# Fitting a nanobody to a surface of loops

A surface built mostly of loops poses a mixed chemical problem. Its aromatic rings invite close packing, while the charges and backbone groups beside them need partners to replace any water they lose. Our target offered such a site. It was an amniote alpha-1,3-mannosyl-glycoprotein 4-beta-N-acetylglucosaminyltransferase B-like protein, possibly just one domain of it, and the binder was a nanobody.

Target sequence: MLHKPHVNPPAKVTTSLRIFQDYTLEKVYEGIDCFWAFSPVAGDYILFTFSQPLKAEGYLFRSGNMEHPGDKLYNTTVEVLPAVETELLKDAIGQGDKVNYQTTKDGYLKIGTFDNGIAEDIISPSVGKIQAIRLSIHSNSSVWALLSEIFIKTS

Starting nanobody: DVQLVESGGGLVQAGGSLRLSCAASGFTFSTYAMYWGRQAPGKGREWVSGISRLGESKAYASSVKGRFTISRDNAKNTLYLQMNNLKPEDTALYYCVKDRVRRVTDNGIEEEDDYWGQGTQVTVSS

Backbone model:
Amino acid sequence: MLHKPHVNPPAKVTTSLRIFQDYTLEKVYEGIDCFWAFSPVAGDYILFTFSQPLKAEGYLFRSGNMEHPGDKLYNTTVEVLPAVETELLKDAIGQGDKVNYQTTKDGYLKIGTFDNGIAEDIISPSVGKIQAIRLSIHSNSSVWALLSEIFIKTS
Amino acid sequence: DVQLVESGGGLVQAGGSLRLSCAASGFTFSTYAMYWGRQAPGKGREWVSGISRLGESKAYASSVKGRFTISRDNAKNTLYLQMNNLKPEDTALYYCVKDRVRRVTDNGIEEEDDYWGQGTQVTVSS
């Protein structure tokens, strides 16, 4: 595939979605194959819990692929869980950009959303180290969900 | 009462075609994903092909991809399986299945069981 594939940081991957066959999250996280699940319902999630808190600079999540371009994630937010020592900076203004991330009831910061099947952005340095990234699905879907690329940029 | 009535099975020569139908009643057909399963003699049940509630997502087991086509007509409450280029290993009892429903509640994920019809026999001779 690529000459030098990206390696995502070590993480435990979990989901509430019903996985189709063996198209697991581990496979897409490792860049081996896609993740593919039956239609999401509101409240479904995909969770990447890092082995140790880390500073992430950005992310790319791509849903759908060439064979199944309509199996996208819709109405889905990208959220991060700051490590405990950085929670006091939840309202901090980010360096270079003013960023006031909305906080969920369970302490995640909403840092992005899927648009046309893709979620991609930088992560403000003011977030500091994070323990986890969560994709939160807010509505029922009439299509299945296929995640084709995960790229978490560190350092 | 949920009812799934499969039809269209039969005896066919290898390379032939069959179209299976499944008439659904007793539930709101258009709100459920559906799939076809099959069970060959002496083997366990095998997932064959599935379709999302509006027909926008479809998937096939690797053994049937390119030969079978799943479709649905929500106005007629009917699920279909077009089977082309049939092989002896396709011989099985074919089941129409109403997929389980999942919902996220304050107490976690709740799932209903899927519901299987009685099946229709497909026999492919050499």

Every structure and outcome here was computed, and none was checked by experiment. Residues are numbered sequentially along each chain, without an antibody numbering scheme.

In the starting model, the binder's CDR2 lay against the target's Ser142, Val143 and Trp144, while CDR3 reached Arg18 and Asp44. A script chose the edits, and each trial was compared with the best design so far, which we call the reference.

## CDR1 and CDR3

Once Tyr35→Phe was introduced into CDR1 in trial 1, the predicted interaction strengthened greatly. Neither ring touched the target steadily, although the binder's Arg53 gained a hydrogen bond to the backbone of target Ser141. Removing the hydroxyl may have let the loops settle differently, but the contacts hardly explained so large a gain. This variant became the reference.

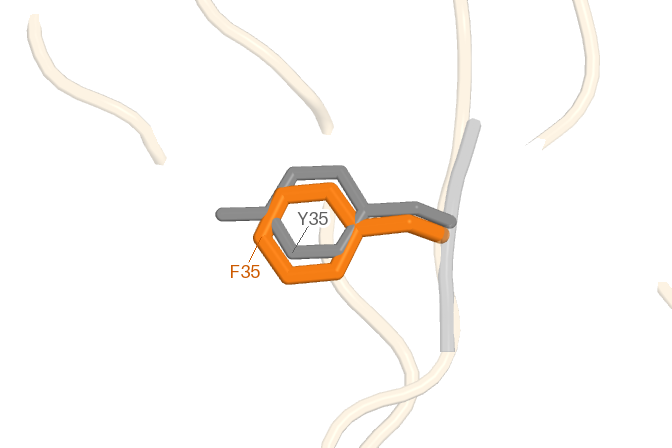
Tyr35→Phe, with no target residue near enough to draw; in all close-ups the old side chain is gray, the new one orange and target residues blue. Throughout, dashed lines are the polar contacts of just the one model drawn; only those that persist from model to model count as bonds in the text.

Swapped into the reference in trial 2, the CDR3 edits Arg100→Lys and Ile109→Glu impaired predicted binding. Arg100 had packed against target Arg18 despite their like charges, as flat guanidinium groups can, whereas lysine only grazed it. Ile109 had rested on target Ser16, and glutamate found no steady partner. Elsewhere, binder Phe35 and Trp47 gained packing, while Ser52 lost a hydrogen bond and Val104 lost its packing. Either edit could have been responsible, and neither was kept.

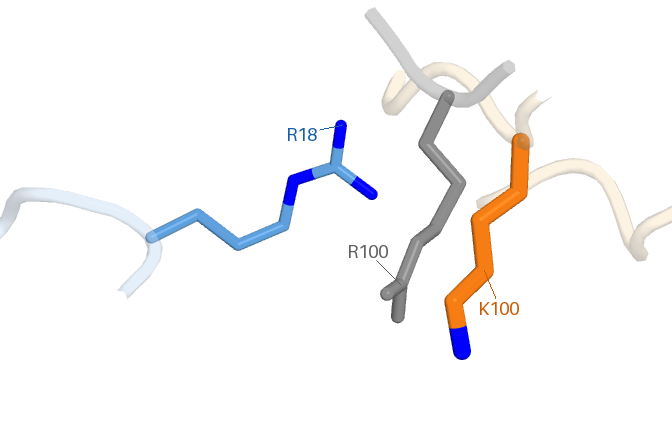
Arg100→Lys beside target Arg18.

## CDR2 against the aromatic patch

In trial 3, our computational screen predicted that Ser57→Tyr would weaken binding severely. This CDR2 serine had hydrogen-bonded to target Asp71 and the backbone of Trp144, while also packing against Trp144. With tyrosine, no reliable complex emerged. Its hydroxyl sits at the far end of a ring, probably well beyond where those partners needed it.

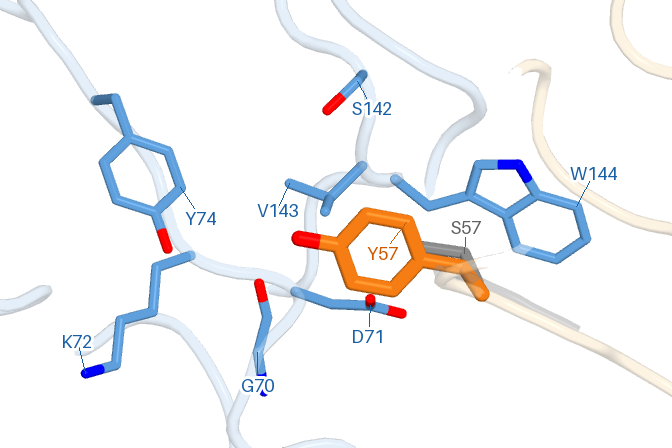
Ser57→Tyr laid onto the reference pose, among target residues including Asp71, Val143 and Trp144.

Were the binder to take on Ser52→Tyr, as in trial 4, the expected result would be a large loss of binding. Ser52, also in CDR2, had donated a hydrogen bond to the backbone of target Ser142 and nestled against Trp144. The variant could not be placed with confidence, suggesting there was little room for a ring.

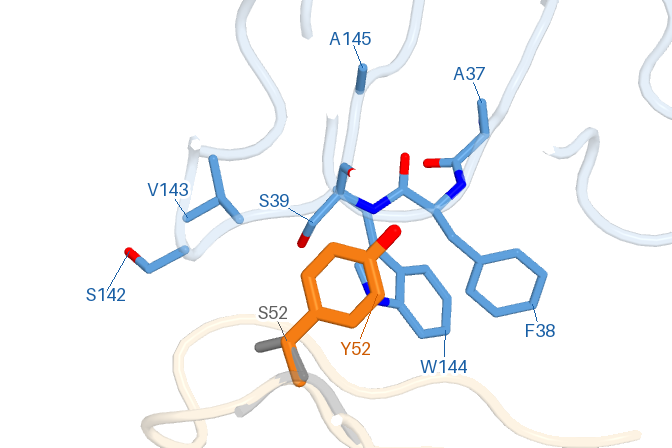
Ser52→Tyr laid onto the reference pose, near target Phe38, Ser142 and Trp144.

As for predicted binding, the Ala59→Trp variant of trial 5 was badly impaired. The binder's alanine had tucked its methyl group among target Phe20, Trp36 and Trp144. Aromatic neighbors can make another ring look attractive, but this variant had no dependable binding mode. Presumably the methyl already filled the available space.

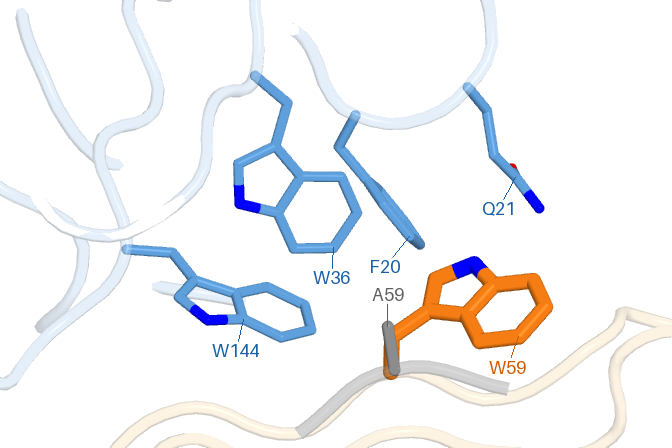
Ala59→Trp with target Phe20, Gln21, Trp36 and Trp144.

## The charged side chains of CDR2 and CDR3

Trial 6 paired Arg53→Ser with Asp99→Tyr, and the computed verdict was far worse. In CDR2, Arg53 had bonded to the backbone of target Ser141 and packed on Ser142. In CDR3, Asp99 had formed a salt bridge with target Arg18. Serine lacks arginine's reach and tyrosine lacks aspartate's charge, so either could have left the complex as uncertain as it became.

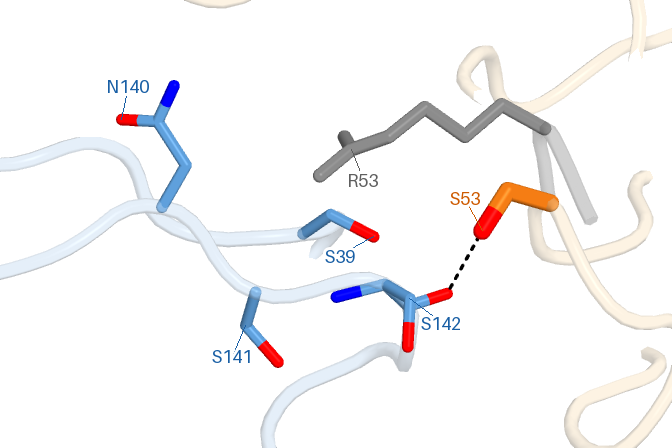
Arg53→Ser near target Ser39, Asn140, Ser141 and Ser142.

Once Glu56→Asp and Arg102→Ser were introduced in trial 7, the modelled interaction weakened sharply. The binder's Glu56 had hydrogen-bonded to target Ser142 and packed on Val143. Its Arg102 had bonded to the backbone of target Ser16, leaned on Leu17 and made a salt bridge with Asp44. No convincing complex remained. Both edits shortened a side chain and one removed a charge, but their effects could not be separated.

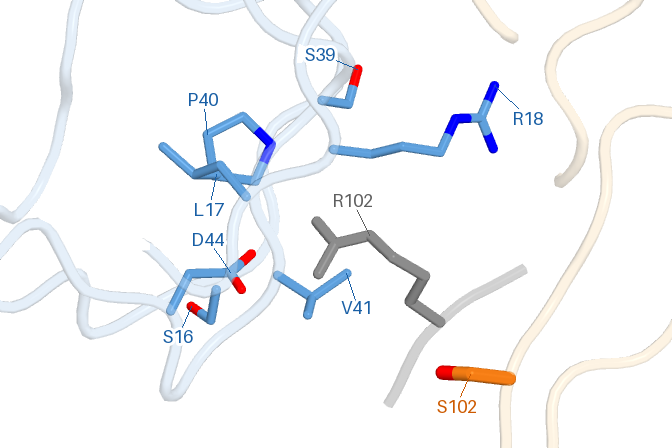
Arg102→Ser laid onto the reference pose, near target Ser16, Leu17 and Asp44.

Placed alone in the reference in trial 8, Asp99→Pro greatly impaired predicted binding. Proline could not supply the salt bridge to target Arg18, and the binder no longer had a well-defined position. This showed that position 99 mattered by itself, though proline might have distorted CDR3 as well as removing its charge.

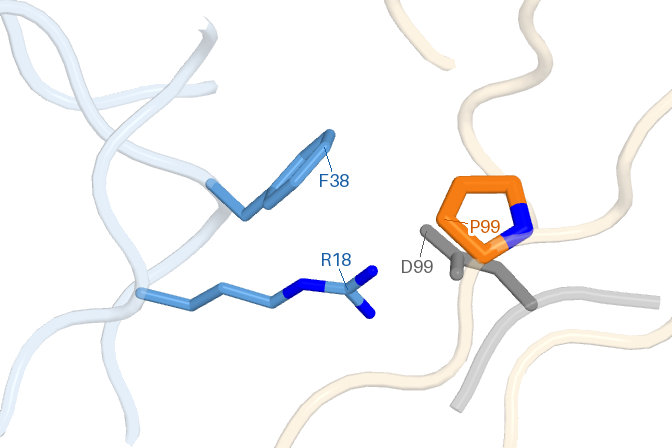
Asp99→Pro beside target Arg18 and Phe38.

## CDR2 along Ser142 and Trp144

For trial 9, the screen predicted that Ser52→Gly would weaken binding drastically, and it gave no trustworthy arrangement. Crowding could not explain this one. Glycine removed the side chain that had met target Ser142 and Trp144, and may also have loosened the loop. Being small was apparently not enough.

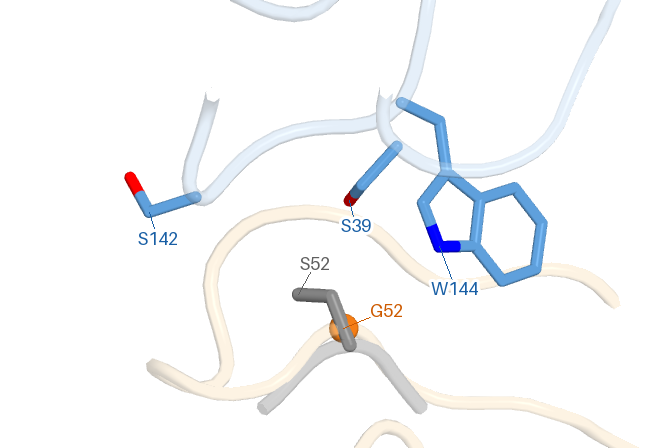
Ser52→Gly with target Ser39, Ser142 and Trp144.

Were the binder to adopt Arg53→Phe, the edit of trial 10, the predicted result would be improved binding. Phenylalanine gave up the hydrogen bond to target Ser141 but kept the packing on Ser142, perhaps covering it at less cost than a flexible, charged arginine.

Elsewhere, binder Phe35 now touched target Phe38, Ser52 lost its bond to target Ser142, and Val104 left target Gly43 and Asp44. The same shifts had accompanied the decline in trial 2, so they could not by themselves explain either outcome. The reference now carried Phe35 and Phe53.

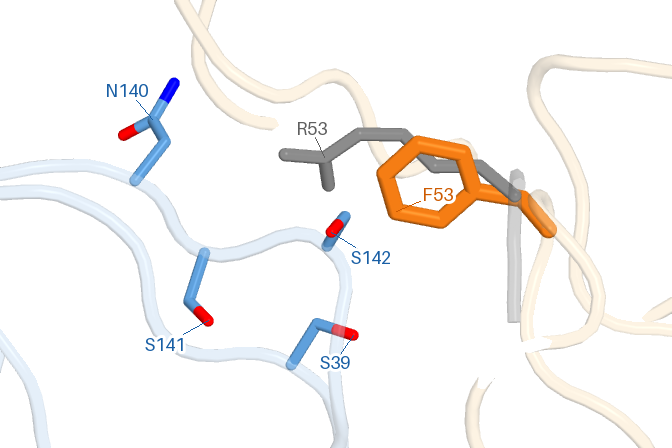
Arg53→Phe near target Ser39, Asn140, Ser141 and Ser142.

In terms of expected binding, the Ser52→Val variant of trial 11 was severely impaired. In the new reference, Ser52 only packed on target Trp144, so a small hydrophobic residue might have seemed suitable. Yet the model could not settle on a complex. Valine's branch may have crowded the site or disturbed the loop.

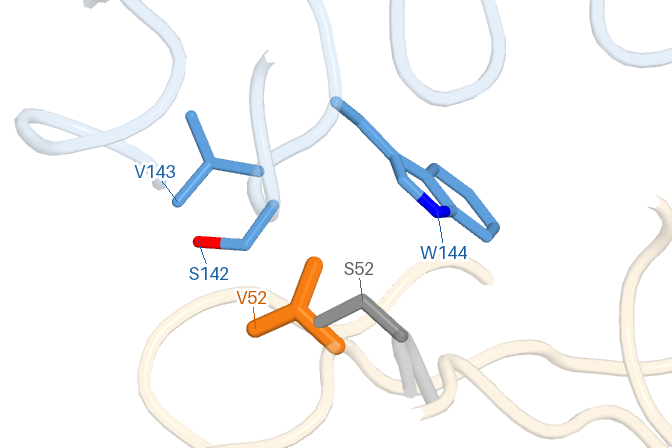
Ser52→Val against target Ser142, Val143 and Trp144.

For Ser52→Asn in trial 12, the predicted verdict was far worse. Asparagine kept the position polar, but serine's fit against target Trp144 gave way to an uncertain placement. With tyrosine, glycine, valine and asparagine all disfavored, the likeliest reading was that the binder needed serine's particular size and shape here.

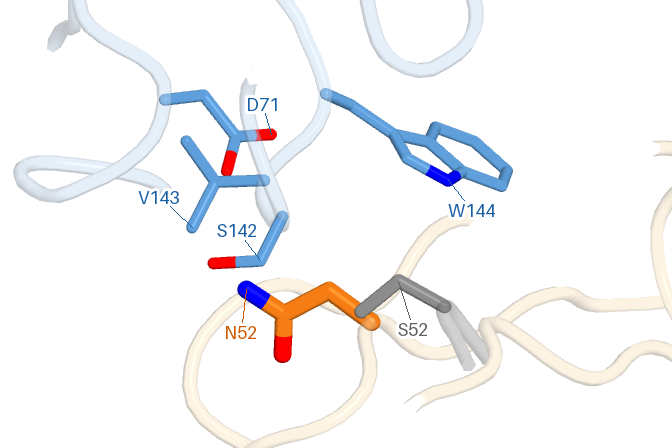
Ser52→Asn with target Asp71, Ser142, Val143 and Trp144.

Once Ser57→Thr was introduced in trial 13, the computed interaction became much weaker. Threonine retained a hydroxyl that could in principle have reached target Asp71 and the Trp144 backbone, but no reliable complex formed. A single added methyl apparently sufficed to crowd the site or turn that hydroxyl away.

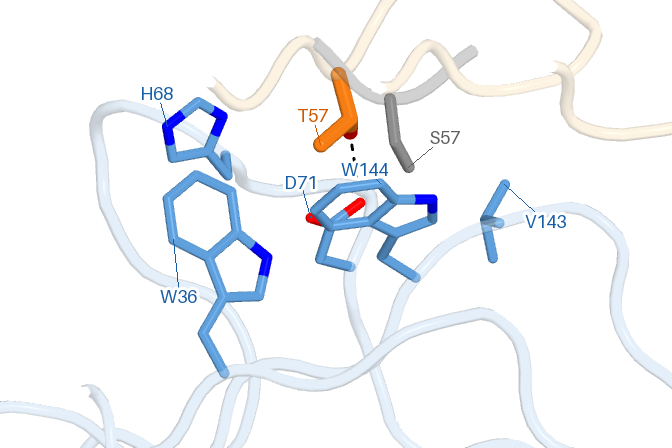
Ser57→Thr among target Trp36, His68, Asp71, Val143 and Trp144.

Swapped into the reference in trial 14, Ser57→Trp heavily impaired predicted binding. The indole removed the hydroxyl that had served target Asp71 and Trp144, added considerable bulk, and left the binder without a credible placement. All three replacements at this position were larger than serine, consistent with a tight polar niche.

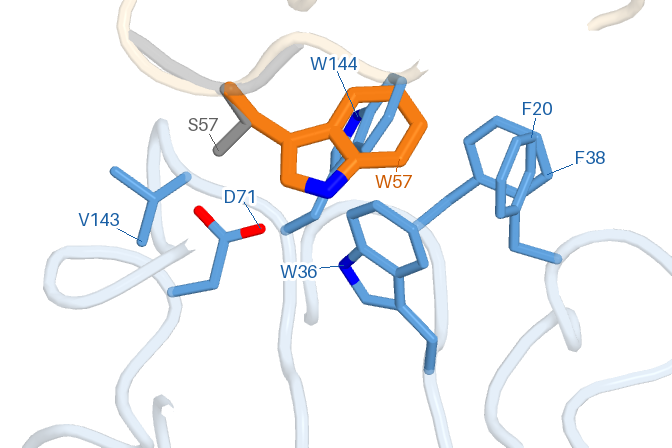
Ser57→Trp laid onto the reference pose, near target Phe20, Trp36, Asp71 and Trp144.

## Around Arg18, Phe38 and Trp144

In trial 15, the screen predicted that Asp99→Asn with Ile109→Asp would weaken binding greatly, and the binding mode became uncertain. The binder's Ile109 had by now only brushed target Val41, whereas Asp99 still formed its salt bridge with target Arg18. Asparagine keeps aspartate's shape without its charge. Every variant lacking that charge had fared badly, which made it the likelier cause, although the new Asp109 could have contributed.

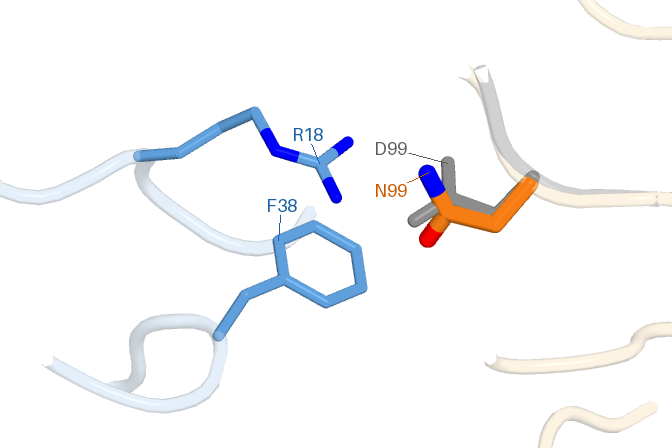
Asp99→Asn laid onto the reference pose, beside target Arg18 and Phe38.

Were the binder to take on Ala33→Asp and Leu54→Ser together, as in trial 16, the expected result would be better binding. In CDR1, Ala33 had made no steady contact, while aspartate packed on target Trp144 and hydrogen-bonded to it, presumably through the indole NH. In CDR2, serine preserved leucine's packing on target Ser142 and added a hydrogen bond to its backbone. Both seemed to supply partners for polar groups, so neither could take sole credit. Both were kept.

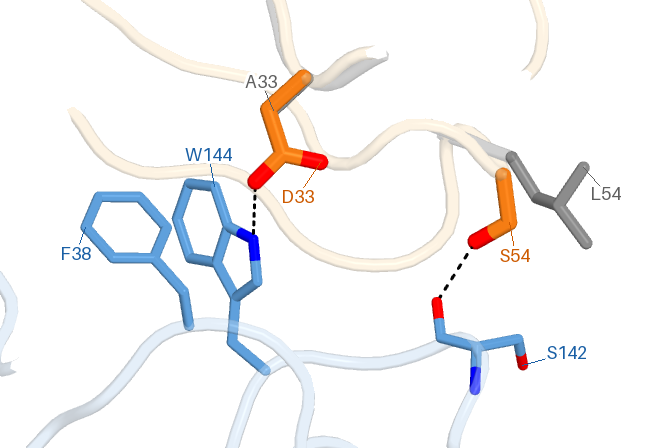
Leu54→Ser and Ala33→Asp with target Phe38, Ser142 and Trp144.

## The whole interface

That variant was the best overall, carrying Ala33→Asp, Tyr35→Phe, Arg53→Phe and Leu54→Ser. Its interface was confidently modelled, and its predicted binding was far better than that of the starting design.

Final nanobody: DVQLVESGGGLVQAGGSLRLSCAASGFTFSTYDMFWGRQAPGKGREWVSGISFSGESKAYASSVKGRFTISRDNAKNTLYLQMNNLKPEDTALYYCVKDRVRRVTDNGIEEEDDYWGQGTQVTVSS

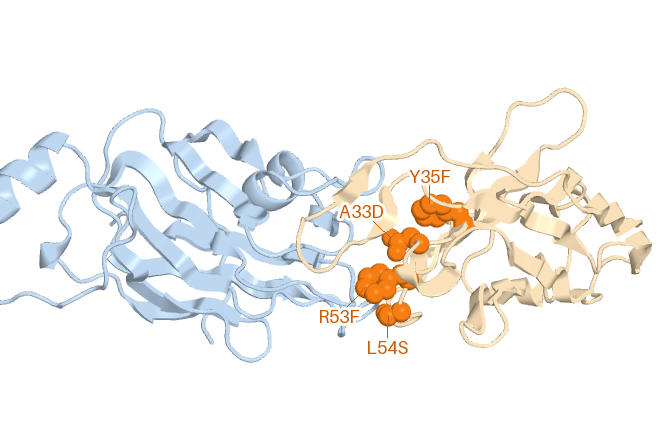
The whole final complex, with the target pale blue, the binder pale orange and side chains that differ from the start as orange spheres.

The predictions favored a close fit around target Trp144, made by small binder side chains: serine at 52, serine at 57, where it also reached target Asp71, and alanine at 59 among the target's rings. They favored phenylalanine at binder positions 35 and 53, against target Phe38 and Ser142, and, as a pair, the short polar Asp33 and Ser54. Across from target Arg18, they favored the negative charge of Asp99. Binder Glu56 and Arg100 also kept their contacts, though neither was tested alone.

What the predictions advised against was added bulk at 52, 57 or 59, even a methyl at 57, along with removing the side chain at 52 or giving up the acid at 99. This target appeared to want its snug contacts and its Arg18 salt bridge preserved, with new packing and hydrogen bonds built around them.